# Substitutions in a minibinder against a HicB-like antitoxin

The target is the HicB-like antitoxin of toxin-antitoxin system domain-containing protein.

Target sequence: MRYVYPCNIEGNETDGDGFTAIFPDVNGAITGGFTFKEALINAEDCLVVALSACVDCYEELPTPSPYQKGQELLTVQPVIAAQLDLYTAMREQNIGLPQLAQRLGISEDAAAPLLSLDYRTPIGQVIEAMYAVGCAPAVTEQVA

Starting minibinder sequence: METITLTREEFEEYLALLRRNALGRADDPDLPKAFQLVFDPARNSYVLYFREDGRIRRIRIVIR

In silico complex, binder last:
Amino acid sequence: MRYVYPCNIEGNETDGDGFTAIFPDVNGAITGGFTFKEALINAEDCLVVALSACVDCYEELPTPSPYQKGQELLTVQPVIAAQLDLYTAMREQNIGLPQLAQRLGISEDAAAPLLSLDYRTPIGQVIEAMYAVGCAPAVTEQVA
Amino acid sequence: METITLTREEFEEYLALLRRNALGRADDPDLPKAFQLVFDPARNSYVLYFREDGRIRRIRIVIR
């Protein structure tokens, strides 16, 4: 799996403060829940939210640190991974949304969903955009 | 993008509410369970990111 980040989920239900989920590699990405399971579900959303902020700011995605025993490993859905692959390729070529839209022959408004990190974005459109920037999609993205 | 203007005190109180809700110490349905706060130096303001209905939402916060 790609875009896998370790997450520390700490706490217990008996202390009354619930659980806290912290990504050591993703600055400012903190969430939690009343239960471990709730904290884990919220951490999955928190990861996507934090990566979306990086994309919006045209910043390099954080590099995952090595797994340490006791951490949870969290990742993103395949369509989100494809969007992050597209974004990485765009950064490598120093192009932004206007240049992507121009290569696709569409408006910037029509291109913006390709980088929205929205799992409802049609993966076929993401794959088409990847070819437009010279990026080969992963096998799992091609089957979807 | 929605923009709101807060005093420093209002901003700190809003963040406290967001953190309590995200950390499972409150259950306010009008507040997100997960968020990211990013400072935008070009506009001297913050942007609050959160996920709602599978979409990424953004709110700009200007400190007056």

All structures and binding effects described here are predicted by computation, not measured in a laboratory.

## 1. L23I + Y49L

The starting design is the first template. Its L23, in helix 1, packs against target T20, while its Y49, in strand 3, contacts target A53 and hydrogen-bonds to target D56.

The variant is a poorer predicted binder and is set aside. I23 only grazes the target, and L49 keeps target A53 but has no hydroxyl for D56. Either loss could be responsible.

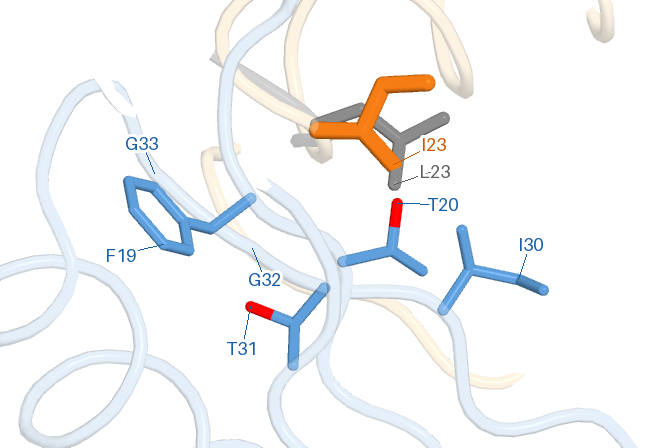
L23I beside target F19, T20 and I30 to G33, with the old side chain gray, the new one orange and target residues blue. Each close-up shows one of several predicted models, with close polar atoms joined by dashes; the text counts only contacts that most of the models share.

## 2. A22M

Binder A22, in helix 1, makes backbone hydrogen bonds to target T31 and G32.

Computed binding goes down sharply, so alanine stays. The variant cannot be placed reliably on the target. Such closely paired backbones probably leave little room for a long side chain.

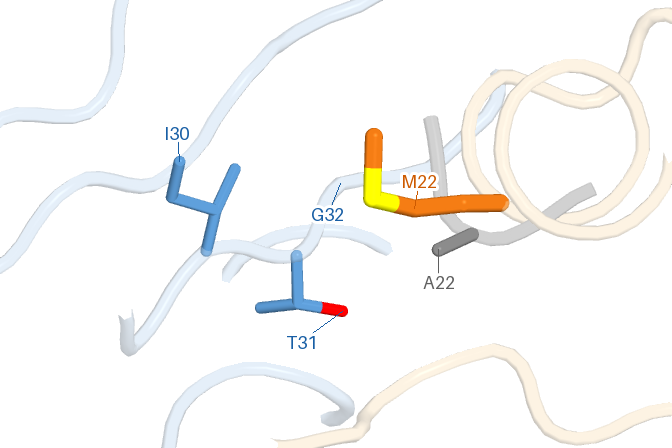
A22M with target I30, T31 and G32.

## 3. G24Y + R25N + Y49L

In a binder loop, G24 brushes target G32 to F34, and R25 brushes target D17. Y49 hydrogen-bonds to target D56.

The combination is predicted to weaken binding greatly and is dropped. No dependable bound structure emerges. Losing glycine's flexibility or tyrosine's hydroxyl may matter, but the effects cannot be separated.

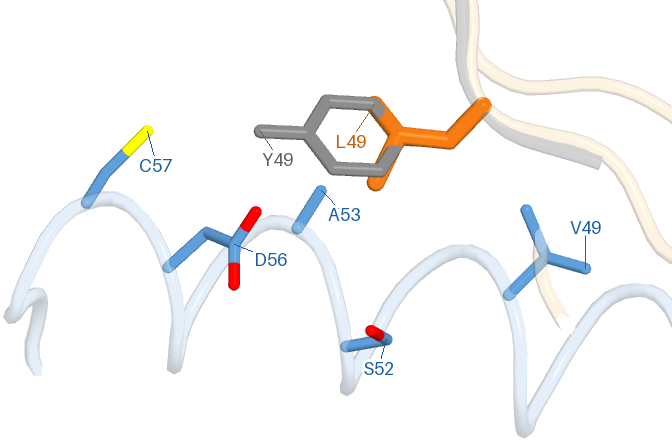
Y49L, overlaid on the template's pose, with target V49, S52, A53, D56 and C57.

## 4. Q36W + R55D

Binder Q36, in strand 2, hydrogen-bonds to the backbone of target N27 and lies against G28 and A50. Binder R55, in strand 4, touches the similarly charged target R120.

This variant is predicted to bind far more weakly, and the template stands. Its placement is uncertain. Aspartate should relieve the repulsion, so tryptophan's bulk is a plausible, though unproven, cause.

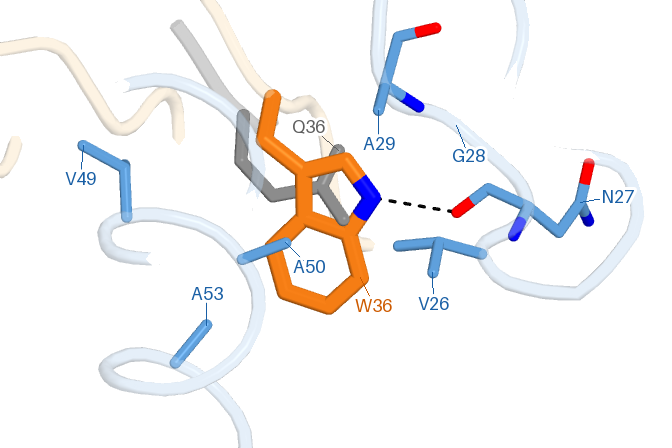
Q36W among target V26 to A29, V49, A50 and A53.

## 5. D53E

Binder loop residue D53 hydrogen-bonds through its backbone to target R120.

Computed binding is essentially unchanged, and D53 is retained. Glutamate preserves both the charge and the backbone bond, which probably explains the tolerance.

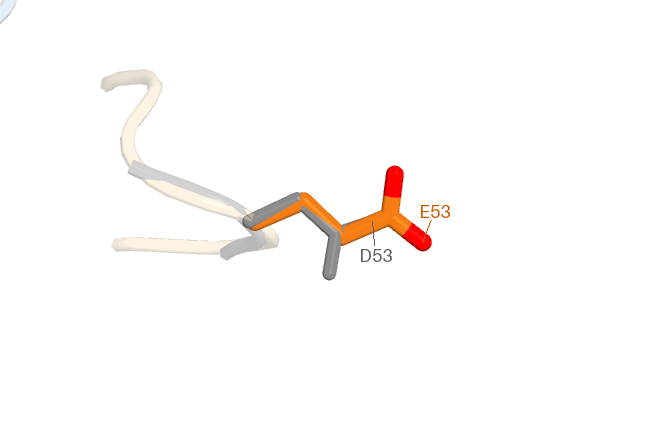
D53E, with no target residue near enough to draw.

## 6. R25Y + I56V

Binder R25 skims target D17, while I56, in strand 4, rests against target V49 and S52.

The variant is predicted to bind about as well as the template and is not adopted. Y25 reaches target N12 and hydrogen-bonds to T14, whereas the shorter V56 loses target V49. Gain and loss may cancel, or both may be minor.

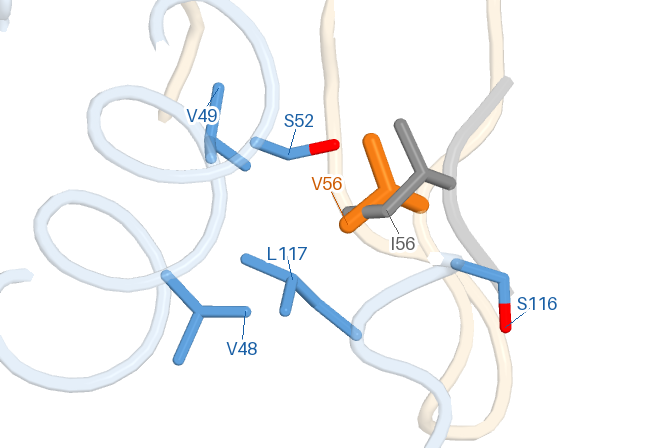
I56V near target V48, V49, S52, S116 and L117.

## 7. L23Y + F35Y + I56E

Binder L23 contacts target T20, loop residue F35 lightly touches target G28, I30, C46 and V49, and I56 meets target V49 and S52.

Together the substitutions are predicted to strengthen binding, and the variant becomes the template. Y23 spreads across target T20, I30 and T31. Y35 packs against target I30 and pairs with its backbone, while E56 trades target V49 for a hydrogen bond to the L117 backbone. Broader coverage around target I30 may help, but this variant alone cannot assign credit.

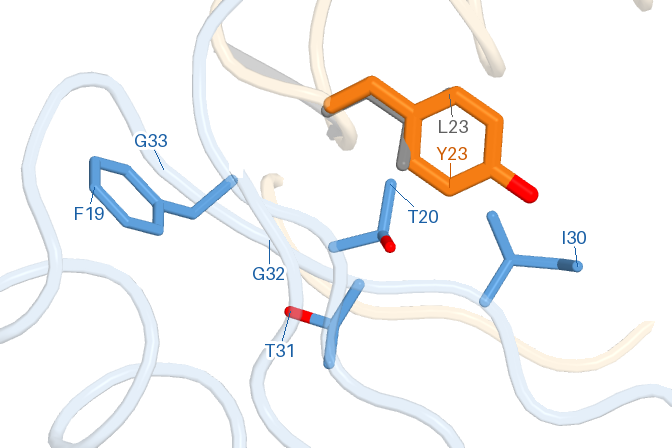
L23Y with target F19, T20 and I30 to G33.

## 8. G24F + K33Q + E56L

Binder G24 grazes target G18, G33 and F34, and the backbone of loop residue K33 bonds to target T31. E56 engages target S52 and L117.

The result is a much poorer predicted binder and is discarded. Without a trustworthy complex the cause is unclear, although glycine 24 again gives way to a ring that the loop may not accommodate.

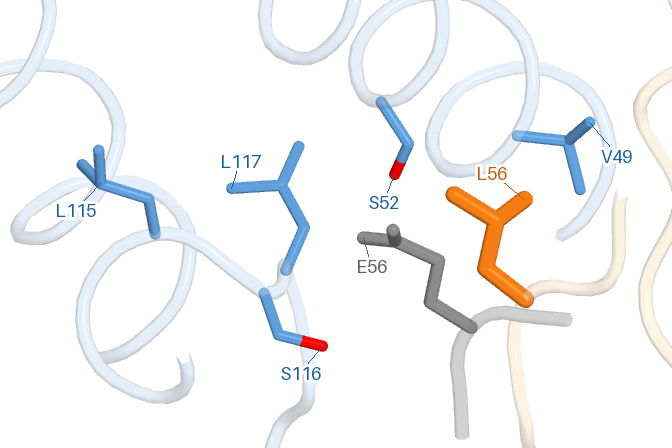
E56L near target V49, S52 and L115 to L117.

## 9. E56I

This reversion replaces binder E56, which touches target S52 and hydrogen-bonds to the L117 backbone.

It is predicted to diminish binding, so the template is unchanged. I56 regains target V49 but cannot form the hydrogen bond, and binder Y35 loses its hold on target I30. This suggests that positions 35 and 56 influence each other.

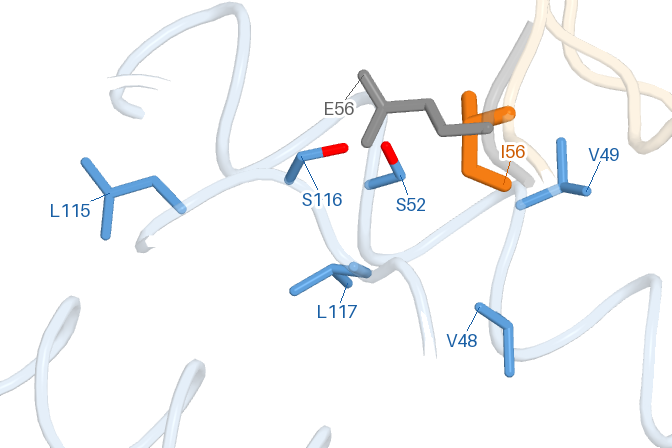
E56I with target V48, V49, S52 and L115 to L117.

## 10. Y35F

Binder Y35 packs against target I30 and pairs with its backbone. The substitution removes only the hydroxyl.

Computed binding goes down, and the variant is not kept. F35 makes the same contacts, so they do not explain the decline.

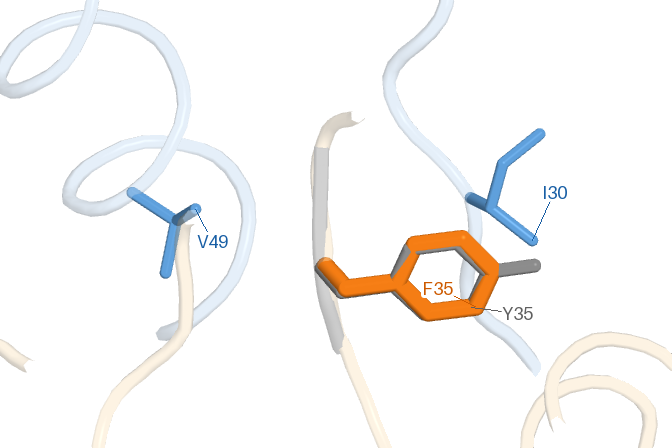
Y35F beside target I30 and V49.

## 11. K33L + Y35M

Binder K33 and Y35 make backbone hydrogen bonds to target T31 and I30, respectively.

The pair is predicted to weaken binding severely and is left behind. No reliable binding arrangement is found. These side chains may help shape the loop that presents those backbone groups, though neither is tested alone here.

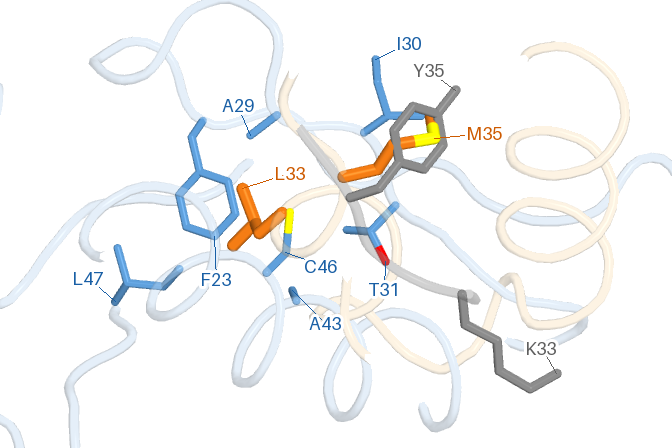
K33L + Y35M, overlaid on the template's pose, with target F23, A29 to T31, A43, C46 and L47.

## 12. Q36A

Binder Q36 hydrogen-bonds to the backbone of target N27 and contacts G28, A29 and A50.

The variant is predicted to bind much more weakly, so this template keeps glutamine. The bound structure is uncertain. With Y35 and E56 present, the binder may depend on glutamine's contacts to settle into place.

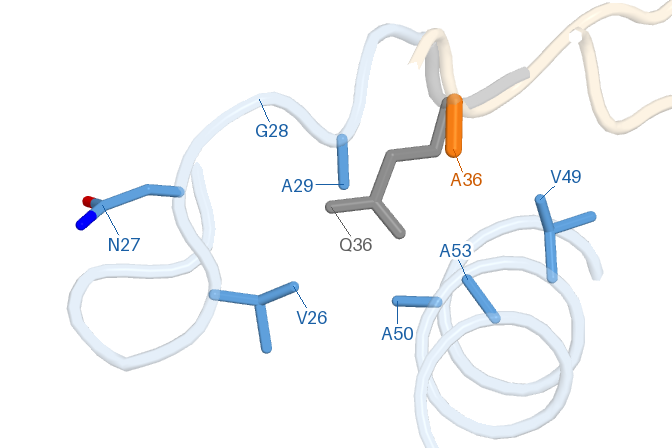
Q36A, overlaid on the template's pose, with target V26 to A29, V49, A50 and A53.

## 13. Y35F + E56I

The reversions of variants 9 and 10 are combined, replacing Y35 against target I30 and E56 against target S52 and L117.

This is a better predicted binder and becomes the template, although each reversion alone is unfavorable. F35 keeps its contacts with target I30, and I56 regains target V49. Binder A22 adds a backbone bond to target G33, and Q36 bonds to the backbone of target A29. The two positions appear to work as a pair, perhaps by altering how the binder sits.

Only L23Y now distinguishes the template from the start, which isolates that substitution as favorable.

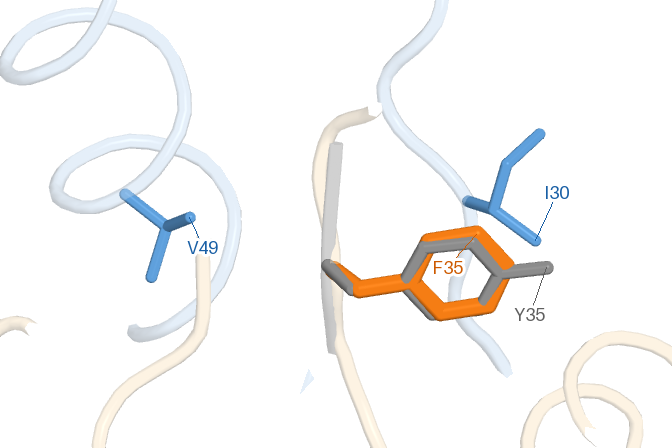
Y35F with target I30 and V49.

## 14. Q36A

The substitution of variant 12 is made in the new template, where Q36 bonds to the backbones of target N27 and A29 and also contacts G28 and A50.

Computed binding goes up markedly, and A36 is carried forward. Alanine retains only target A50, while binder I56 shifts from target S52 to L117. A small side chain may allow a closer fit that outweighs the lost hydrogen bonds. Any such benefit depends on context, since the same substitution has the opposite predicted effect alongside Y35 and E56.

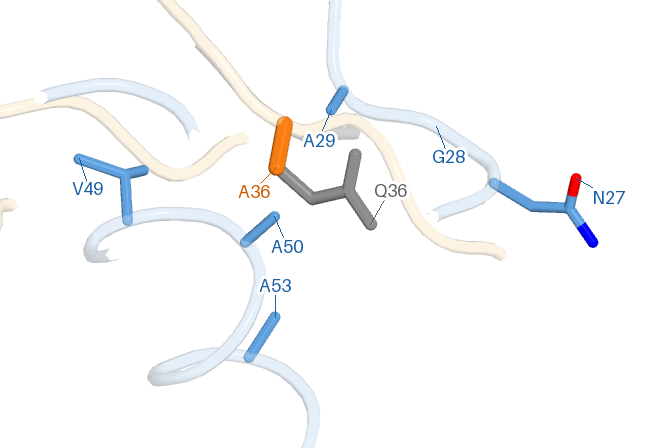
Q36A among target N27 to A29, V49, A50 and A53.

## 15. R25A + F35W + L37Q

Binder R25 hydrogen-bonds to the backbone of target D17. F35 and strand 2 residue L37 pair with the backbones of target I30 and G28.

These substitutions are predicted to diminish binding greatly, and none is kept. W35 and Q37 preserve the pairing, but A25 loses target D17, binder R19 and A22 leave target I30, and A22 loses its bond to target G32. The larger tryptophan may push helix 1 away, although the other substitutions could contribute.

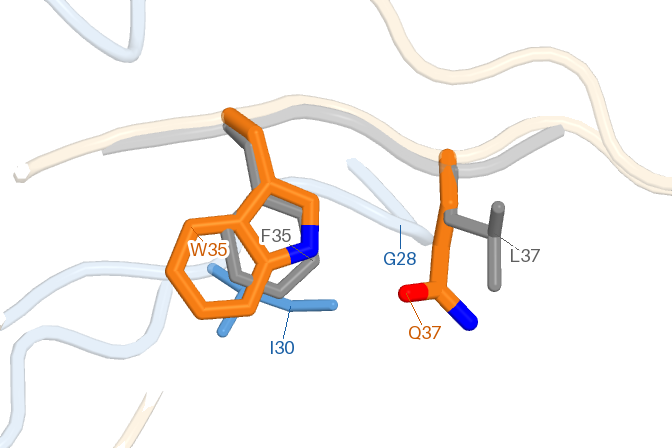
F35W + L37Q beside target G28 and I30.

## 16. A22E + R58K

Binder A22 nestles against target I30 and T31 and pairs with the G32 and G33 backbones. Binder R58, in strand 4, forms a salt bridge with target D56.

Computed binding goes down steeply, leaving the template in place. K58 keeps the salt bridge, but E22 loses the bond to target G32, and neighboring Y23 slips off target I30 and T31. Crowding at position 22 is the likelier cause, consistent with A22M.

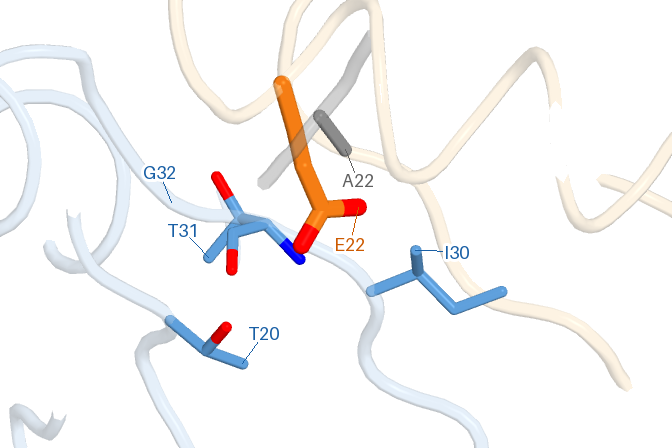
A22E with target T20, I30, T31 and G32.

## 17. R19F

Binder R19, in helix 1, leans on target I30.

Predicted binding holds about level, and arginine stays. F19 touches the same residue, suggesting that either a ring or arginine's hydrocarbon stem can supply this contact.

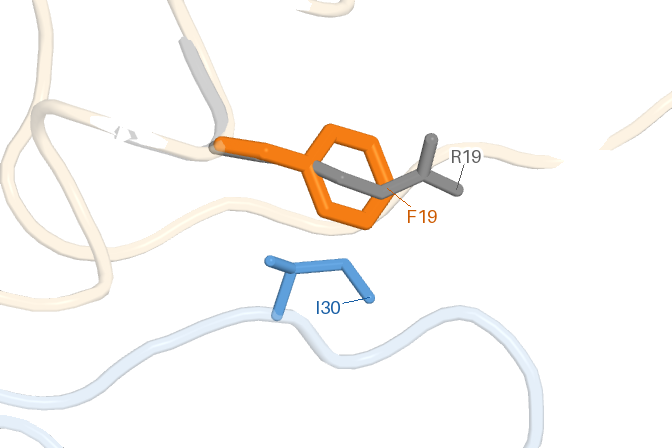
R19F beside target I30.

## The final design and what the target favors

The best design is variant 14, which differs from the start by L23Y + Q36A and is predicted to bind far more tightly.

Final sequence: METITLTREEFEEYLALLRRNAYGRADDPDLPKAFALVFDPARNSYVLYFREDGRIRRIRIVIR

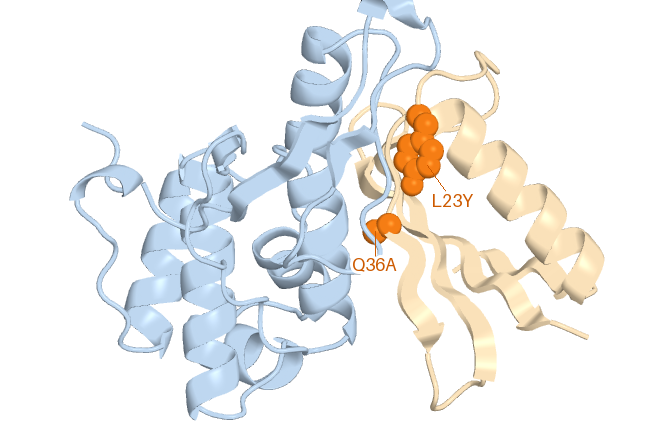
The final complex, with the target pale blue, the binder pale orange and the side chains of L23Y + Q36A as orange spheres.

The predictions favor a binder whose backbone pairs with the target's G28 to G33 loop through positions 22, 33, 35 and 37. They prefer a small alanine at 22 and a tyrosine at 23 that covers target T20, I30 and T31. Alanine is also favored at 36, against target A50, when accompanied by the hydrophobic F35 and I56.

Polar contacts complete the modelled interface: binder Y49 and R58 engage target D56, and binder R51 forms a salt bridge with target D45, though none is tested alone. Binder positions 19 and 53 tolerate the substitutions tried.

The predictions argue against long side chains at 22 and, less certainly because other substitutions accompany them, against rings at 24, tryptophan at 35 or 36, and leucine at 49. They favor choosing positions 35, 36 and 56 together, since a substitution's computed effect there can reverse with its partners.